Q: A phenylalanine on a strand, part of a nonpolar patch bordered by arginines, marks this site on a putative nudix hydrolase from Candidatus Protochlamydia naegleriophila.

The target's sequence is: MSFRISVESVIYRHLQDMPGEVLLVKRASDCRVAPNVWNVPAGKVDFLERTYEAVVRETSEETGLKVKVVQLLSEDAFEIRVGDDKAYRNMFTYLTQATDNDQEVKLNKEHTQFKWVTEKEIHSEEYASLMPRLKQIILEVFKSHE

The starting 90-residue minibinder is: MTKEELKEELEVAIDQVDYLIMYVMSAKGMLEQLLDKLEKGEIKSEKALKAVKKGIKKADEALETLEEIYAELNKLLKEVEKEIEEEEAS

The two are predicted to dock like this:
Amino acid sequence: MSFRISVESVIYRHLQDMPGEVLLVKRASDCRVAPNVWNVPAGKVDFLERTYEAVVRETSEETGLKVKVVQLLSEDAFEIRVGDDKAYRNMFTYLTQATDNDQEVKLNKEHTQFKWVTEKEIHSEEYASLMPRLKQIILEVFKSHE
Amino acid sequence: MTKEELKEELEVAIDQVDYLIMYVMSAKGMLEQLLDKLEKGEIKSEKALKAVKKGIKKADEALETLEEIYAELNKLLKEVEKEIEEEEAS
């Protein structure tokens, strides 16, 4: 039996006179697992770490952005059958917001590109590698904020 | 290749299969939401209903195969880990 808790950061911004945007990051081409996949900042929760703390830490580590947690968007649980045993995955997806809009994105080595993406743009084939579950969550964020 | 190197390669392979499983589950979940809308009549299309049901069935078949691969890789990893532990104990 294995158990993994992960967090996801949907970073939303609405600059004056612009449509709302969410930050997407692209995994590096030299990653051995899921190269060139578009994602949101995400990572595993550490021992004794609360999920909202983990999402702030992972966002900072991956993008250099200091964010605050606005709300929990989704809790998802998945079960993988492993012979007669099970593997469990819990995902906590948070709406986050940069504490200061003057911050610049500075990706770590795990990602090669980033894009602030509008509701219109997220339907582009460029982002087809984004998990459908995440795309649905992001679309609901756009609906509730415009 | 050392046993520690083999262990590391198996861990990477397992993580790649884990990713594929998670992606297929994600796509299946979206199809299930669409199926619910079609069955409740919120969207009316007999062609879409048939296609979505087929897609869910295919997703389940793919998951079964991926879970079999995942289990086989984990079984091999467990065997390699046991061999490493036995060498360290002697």

How do they meet?

A: All structures and outcomes here are computed predictions, untested by experiment. The binder's first helix lays I21, M22 and M25 over that phenylalanine, target F78, and nearby I80. Binder Y19 and Y23 rest on target loops, while binder E9 and D18 pair with arginines. The second helix sets E67, Y70 and A71 along target I80, R81 and V82.

Q: Is E8D/M25K predicted to weaken or strengthen binding?

A: Neither; it holds steady, so the starting design remains the incumbent, the best so far. In the first helix, D8 gains a salt bridge to target R32, where E8 has no lasting contact. K25 lies against target F78 as methionine does and adds a hydrogen bond to the E79 backbone. These extra contacts bring no clear benefit.

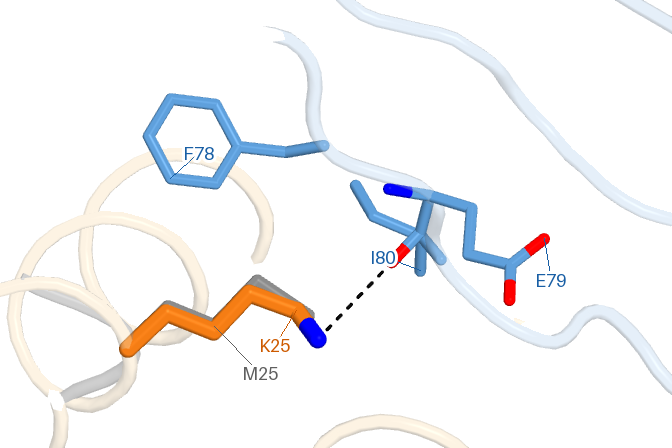
M25K beside target F78, E79 and I80, with the old side chain gray, the new one orange and target residues blue. Dashes in these pictures mark polar contacts in a single prediction; some don't hold up in repeat predictions, and the text doesn't count them.

Q: Would the Y23V/E67F mutant be expected to bind less well than the incumbent?

A: Yes, far less well, and it has no reliable placement. In the incumbent, Y23 covers target M131 and P132 and bonds to the A128 backbone, while binder E67 holds target R81 by both charge and a backbone hydrogen bond. Valine has less reach and phenylalanine offers neither polar interaction, so either change could be responsible.

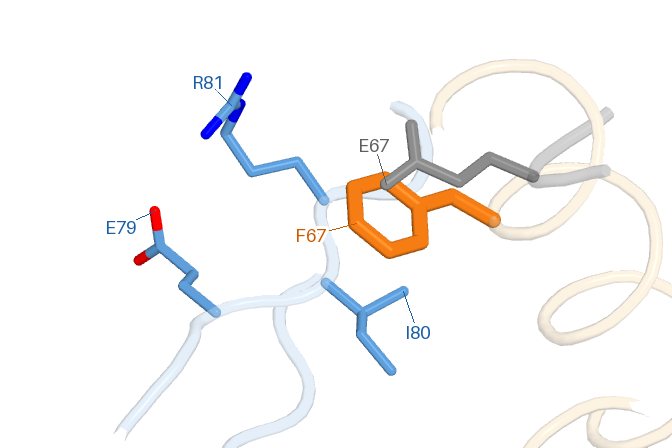
E67F beside target E79, I80 and R81.

Q: Does I21W/M30I improve predicted binding?

A: No, it makes binding worse. In the first helix, W21 reaches target F78 as well as I80, but I30 keeps only target P132, giving up Q136. Binder E67 also loses its hydrogen bond to the target R81 backbone. The bulky tryptophan may disturb the fit along the strand, though its effect cannot be separated from that of M30I.

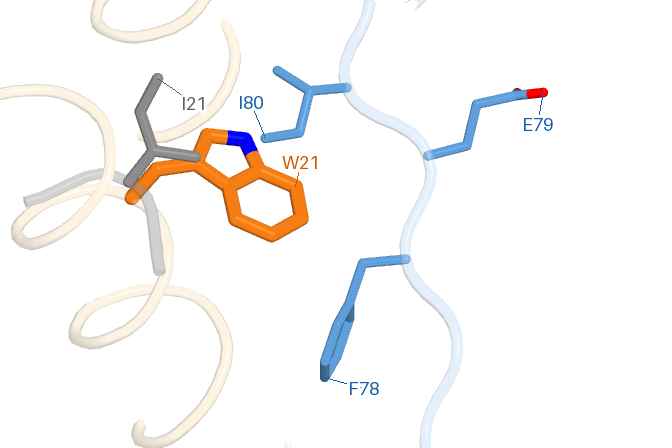
I21W near target F78, E79 and I80.

Q: How would binding shift if the binder took on E9G/E67T/A71D?

A: It would likely weaken greatly, with no trustworthy bound arrangement. The changes remove the acids that pair with target R32 and R81, and put a charge where binder A71 touches nonpolar target V82. Glycine may also loosen the first helix. Any of these could contribute.

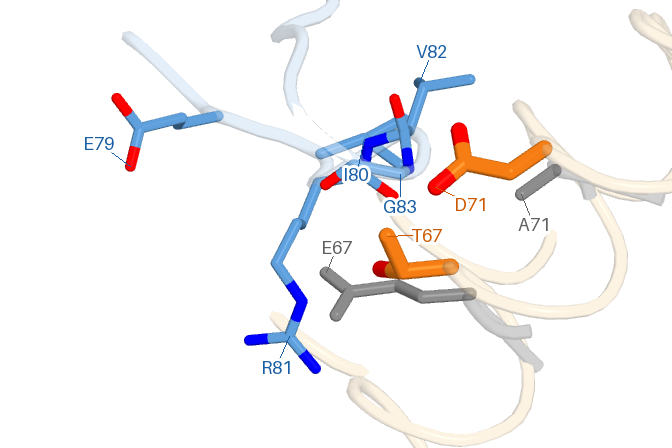
E67T and A71D, overlaid on the incumbent's pose, along target E79 to G83.

Q: Is Y19V/Y23F/S26V favourable or unfavourable for modelled binding?

A: Strongly unfavourable, and the binder's position becomes uncertain. In the incumbent, Y19 spans target A34, V37 and M131, a surface valine probably cannot cover. Binder Y23 and S26 bond to the target backbone at A128 and R133, and both replacements lack the hydroxyl for that.

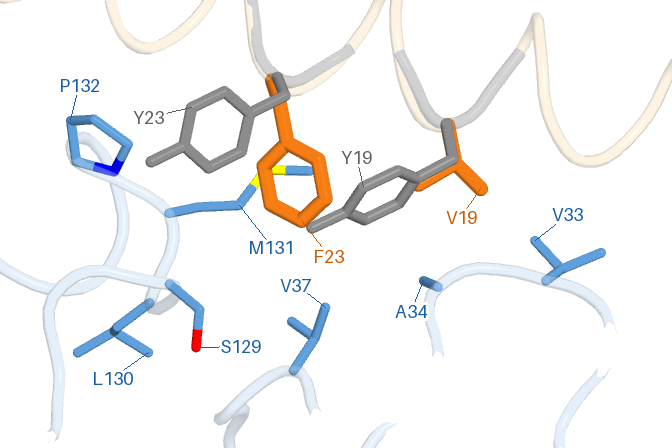
Y23F and Y19V, overlaid on the incumbent's pose, near target A34, V37, M131 and P132.

Q: Does D18N/Y23F cost anything in predicted binding?

A: No cost; binding holds, and the incumbent stays. N18 trades salt bridges with target R4 and R89 for a hydrogen bond to R89. F23 loses the bond to target A128 but still covers M131 and P132. The hydroxyl at binder position 23 thus seems dispensable, which points to Y19V or S26V in the previous mutant.

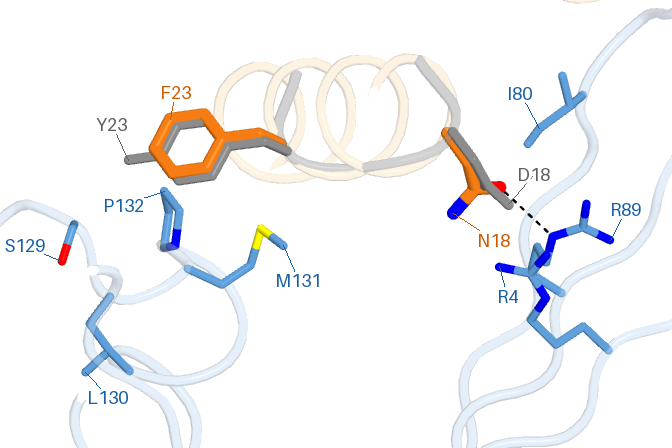
Y23F and D18N with target R4, R89, M131 and P132.

Q: Should D15P/M22S weaken or strengthen binding?

A: It is predicted to weaken it sharply, leaving no dependable pose. In the incumbent, D15 touches target V33, and binder M22 lies against target F78 and R89. Proline probably distorts the first helix, and small, polar serine would leave the phenylalanine less covered.

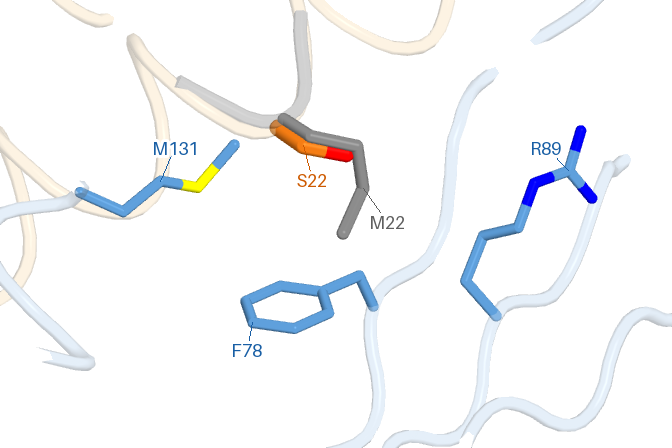
M22S, overlaid on the incumbent's pose, near target F78, R89 and M131.

Q: Would M22G/A71V bind less well than the incumbent?

A: Yes, far less well in the prediction, which cannot place it with confidence. Glycine removes the side chain that meets target F78 and R89, and valine adds bulk to the second helix against target V82. Both mutants that shrink binder M22 fare badly, suggesting that its space needs filling, though neither isolates it.

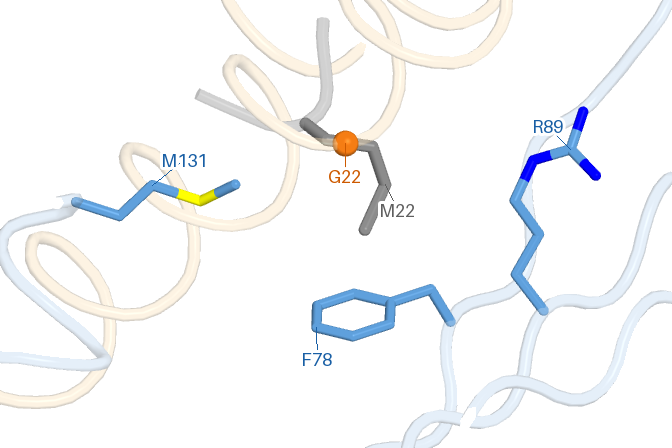
M22G facing target F78, R89 and M131.

Q: Does E8D/Y23W improve computed binding?

A: Yes, and this mutant becomes the incumbent. W23 keeps the packing against target M131 and P132, and its hydrogen bond moves from the target's A128 backbone to that of S129. D8 again pairs with target R32, while binder Q16 slips off target V33. A broad ring with its own donor plausibly suits this loop. E8D also appears in a neutral mutant, which hints that tryptophan matters more, without proving it.

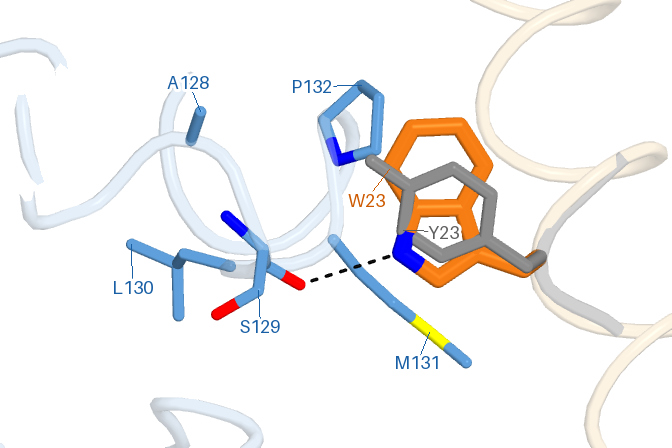
Y23W against the target stretch from A128 to P132.

Q: With those changes carried forward, how would binding shift with V12A/M30R/E67M?

A: It would probably fall steeply, and no convincing complex emerges. Alanine shortens the side chain resting on target R32. Arginine replaces the methionine on target P132 and Q136, bringing positive charge near target R133. At binder position 67, methionine is unlikely to keep the bond to the target R81 backbone. The share of each is unclear.

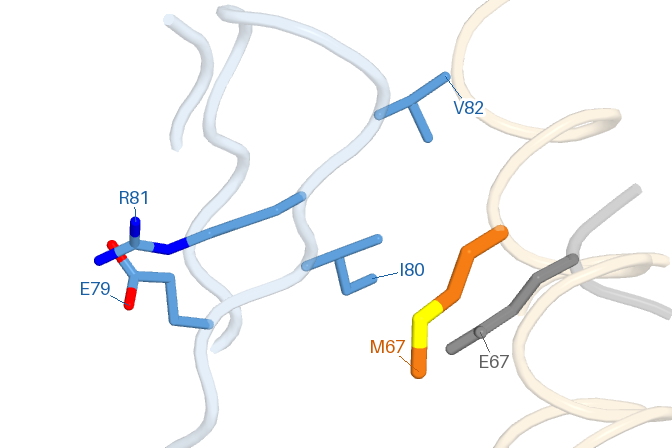
E67M alongside target E79 to V82.

Q: Does V12F/S26T/A71L look favourable or unfavourable?

A: Very unfavourable for predicted binding, with no settled placement. All three changes enlarge side chains already touching the target, at its R32, R133 and V82 respectively, so crowding is a reasonable guess. Threonine keeps serine's hydroxyl, but its extra methyl may not fit so near the target backbone.

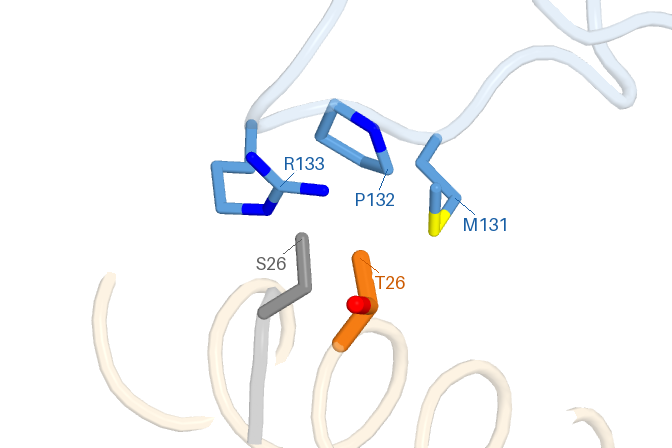
S26T next to target M131, P132 and R133.

Q: Is S26D/Y70L expected to cost any binding?

A: Yes, a great deal, and the pose is unreliable. Aspartate cannot donate a hydrogen bond as serine can, and may bury a charge against the target R133 backbone. On the second helix, Y70 covers target I80 and V82 and bonds to R89. Leucine keeps the nonpolar character but loses both ring and hydroxyl.

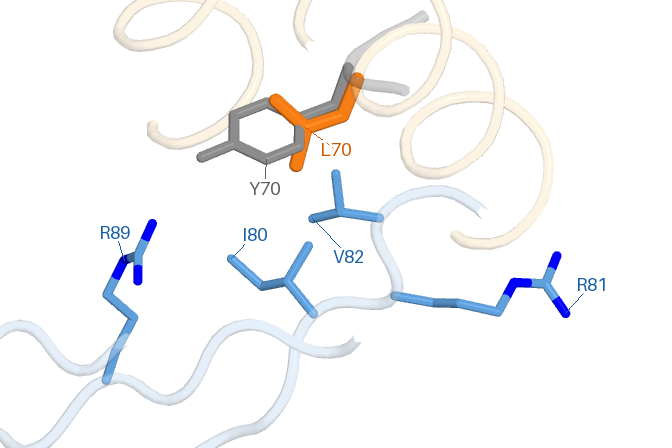
Y70L among target I80, R81, V82 and R89.

Q: Does Q16N/M22I/K54N weaken or strengthen modelled binding?

A: It strengthens it, and all three changes join the incumbent. N16 keeps the bond to the target A34 backbone, adds one to the R32 backbone and touches V33. I22 retains target F78 and R89 and also reaches M91 and M131, so a branched nonpolar side chain seems to fill this hollow well. Elsewhere, binder S26 gains packing on target R133, and binder Y19 leaves target M131. Position 54, on the second helix, has no lasting contact before or after. The gain belongs to the set as a whole.

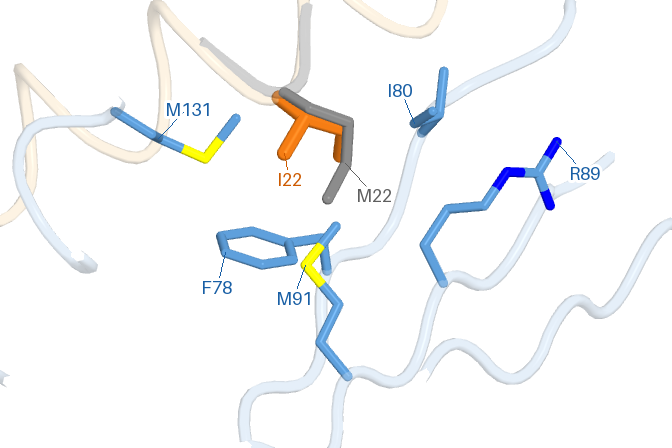
M22I with target F78, R89, M91 and M131.

Q: Would D18Q/M30G/Q33N bind less well than this incumbent?

A: Yes, less well by prediction. Q18 touches target I80 and bonds to R89, but gives up the salt bridges to R4 and R89. Farther along the first helix, G30 lets go of target P132 and Q136, and the shorter N33 loses glutamine's hydrogen bond to target Q136. Since an earlier mutant tolerates an uncharged position 18, the losses at 30 and 33 are the likelier cause.

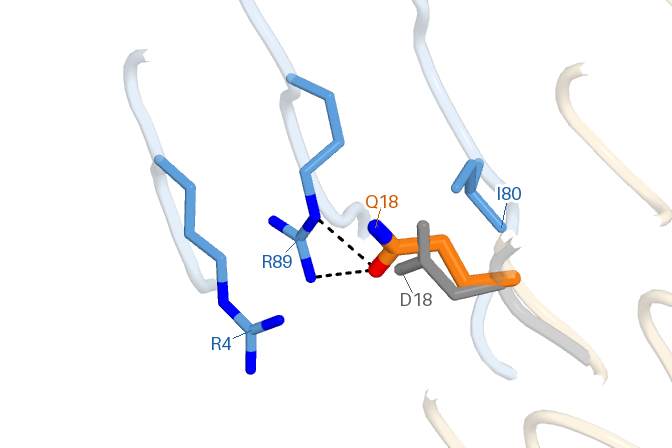
D18Q near target R4, I80 and R89.

Q: Is S26N/A27R/E67G predicted to improve binding?

A: No, it makes binding much worse, with no credible docking. In the incumbent, S26 nestles against target M131 and R133, and binder A27 just grazes target P132, so larger residues may crowd that stretch. Glycine also strips away the side chain holding target R81.

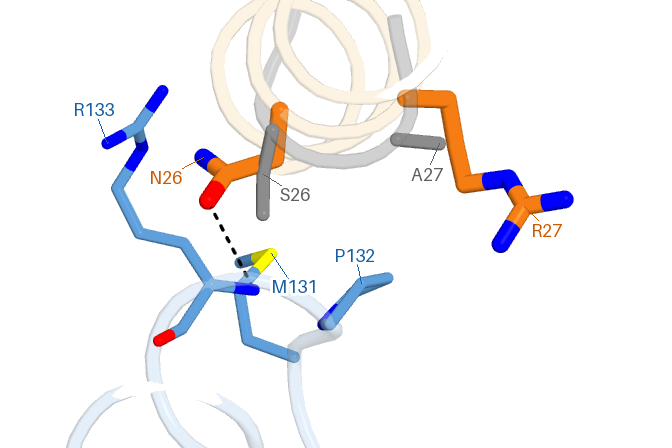
S26N and A27R facing target M131, P132 and R133.

Q: How would binding respond to M30Q/A71D?

A: It would likely weaken. Q30 keeps target P132 but loses Q136, just as isoleucine does there. D71 still touches target V82, although a carboxylate is probably a poor partner for valine. The complex holds together here, suggesting that A71D alone may not explain the earlier collapse of E9G/E67T/A71D.

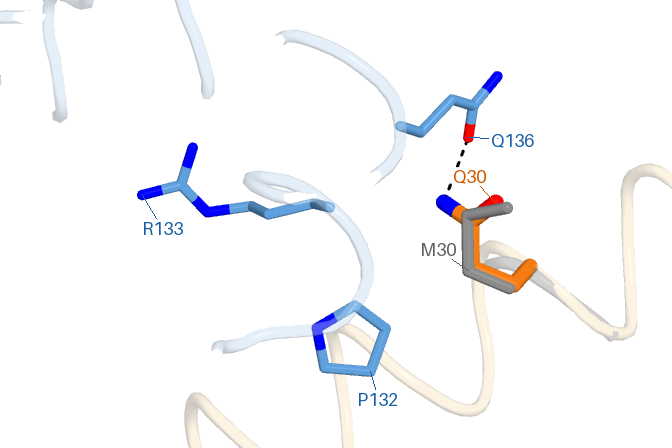
M30Q beside target P132, R133 and Q136.

Q: Is N16D/A71Q favourable or unfavourable for computed binding?

A: Highly unfavourable, and the binder shifts on the target. D16 forms a salt bridge with target R32 and still touches V33, but the bonds to the R32 and A34 backbone vanish, plausibly because aspartate lacks the amide donor. Q71 only brushes target S2, V82 and A87. Binder D8 and V12 lose target R32, and binder D15 loses target V33. New contacts from binder Y19, L20 and L63, to target R27, V33 and I80 respectively, apparently do not compensate.

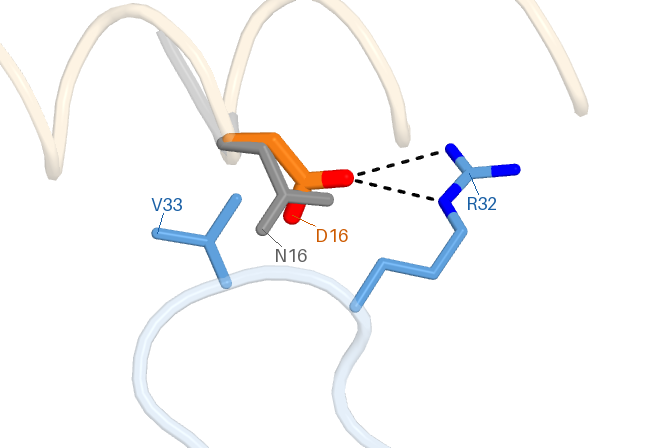
N16D near target R32 and V33, with the old binder overlaid on the new pose.

Q: Does E64Y/N74L cost anything in binding?

A: No, it gains predicted binding and becomes the incumbent. Both changes lie on the second helix. E64 has no lasting contact, whereas Y64 lies against target R81 and bonds to it through the binder's own backbone. N74 only skims target V82, while L74 packs against it. An aromatic ring suits arginine's flat end and leucine suits valine, so either or both may help.

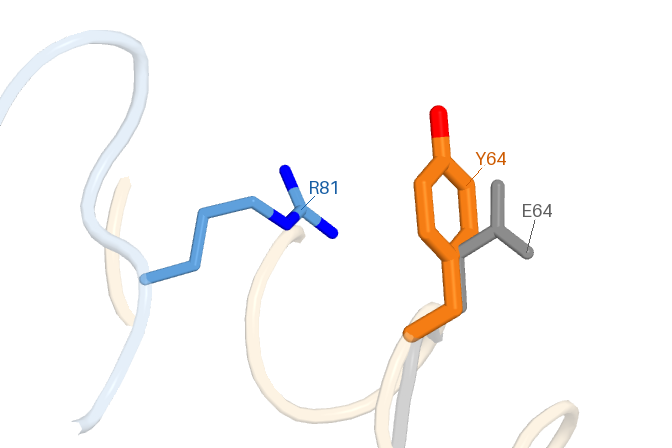
E64Y beside target R81.

Q: Which design comes out best overall?

A: This incumbent, carrying E8D/Q16N/M22I/Y23W/K54N/E64Y/N74L. It is predicted to bind far better than the start, with a confidently modelled interface.

Its sequence is: MTKEELKDELEVAIDNVDYLIIWVMSAKGMLEQLLDKLEKGEIKSEKALKAVKNGIKKADEALYTLEEIYAELLKLLKEVEKEIEEEEAS

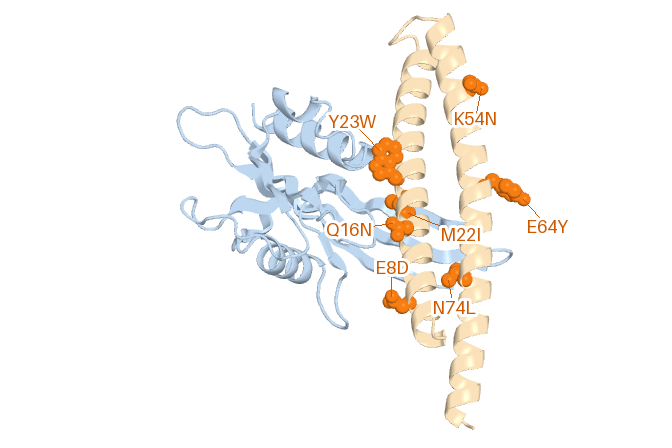
The whole final complex, with the target pale blue, the binder pale orange and side chains that differ from the start as orange spheres.

Q: What does this target want from a binder?

A: The predictions favour a nonpolar centre on the first helix: isoleucine at 22 against target F78, M91 and M131, flanked by binder Y19, I21 and M25. They favour an aromatic at 23, tryptophan in the best design, over target M131 and P132, and methionine at 30 reaching target Q136. On the second helix, Y64, Y70, a small A71 and L74 cover the target strand from I80 to V82.

Around that centre, they favour hydrogen bonds to the target's backbone from binder N16, S26 and E67. Acids at binder positions 8, 9, 15 and 18 meet target arginines, though an added salt bridge is no guarantee of a gain.

They disfavour shrinking binder positions 19 or 22, enlarging 26 or 71, replacing E67 or M30, placing an acid at 16, and putting glycine or proline into the contact helices. Every mutant combines changes, so each of these preferences is an inference.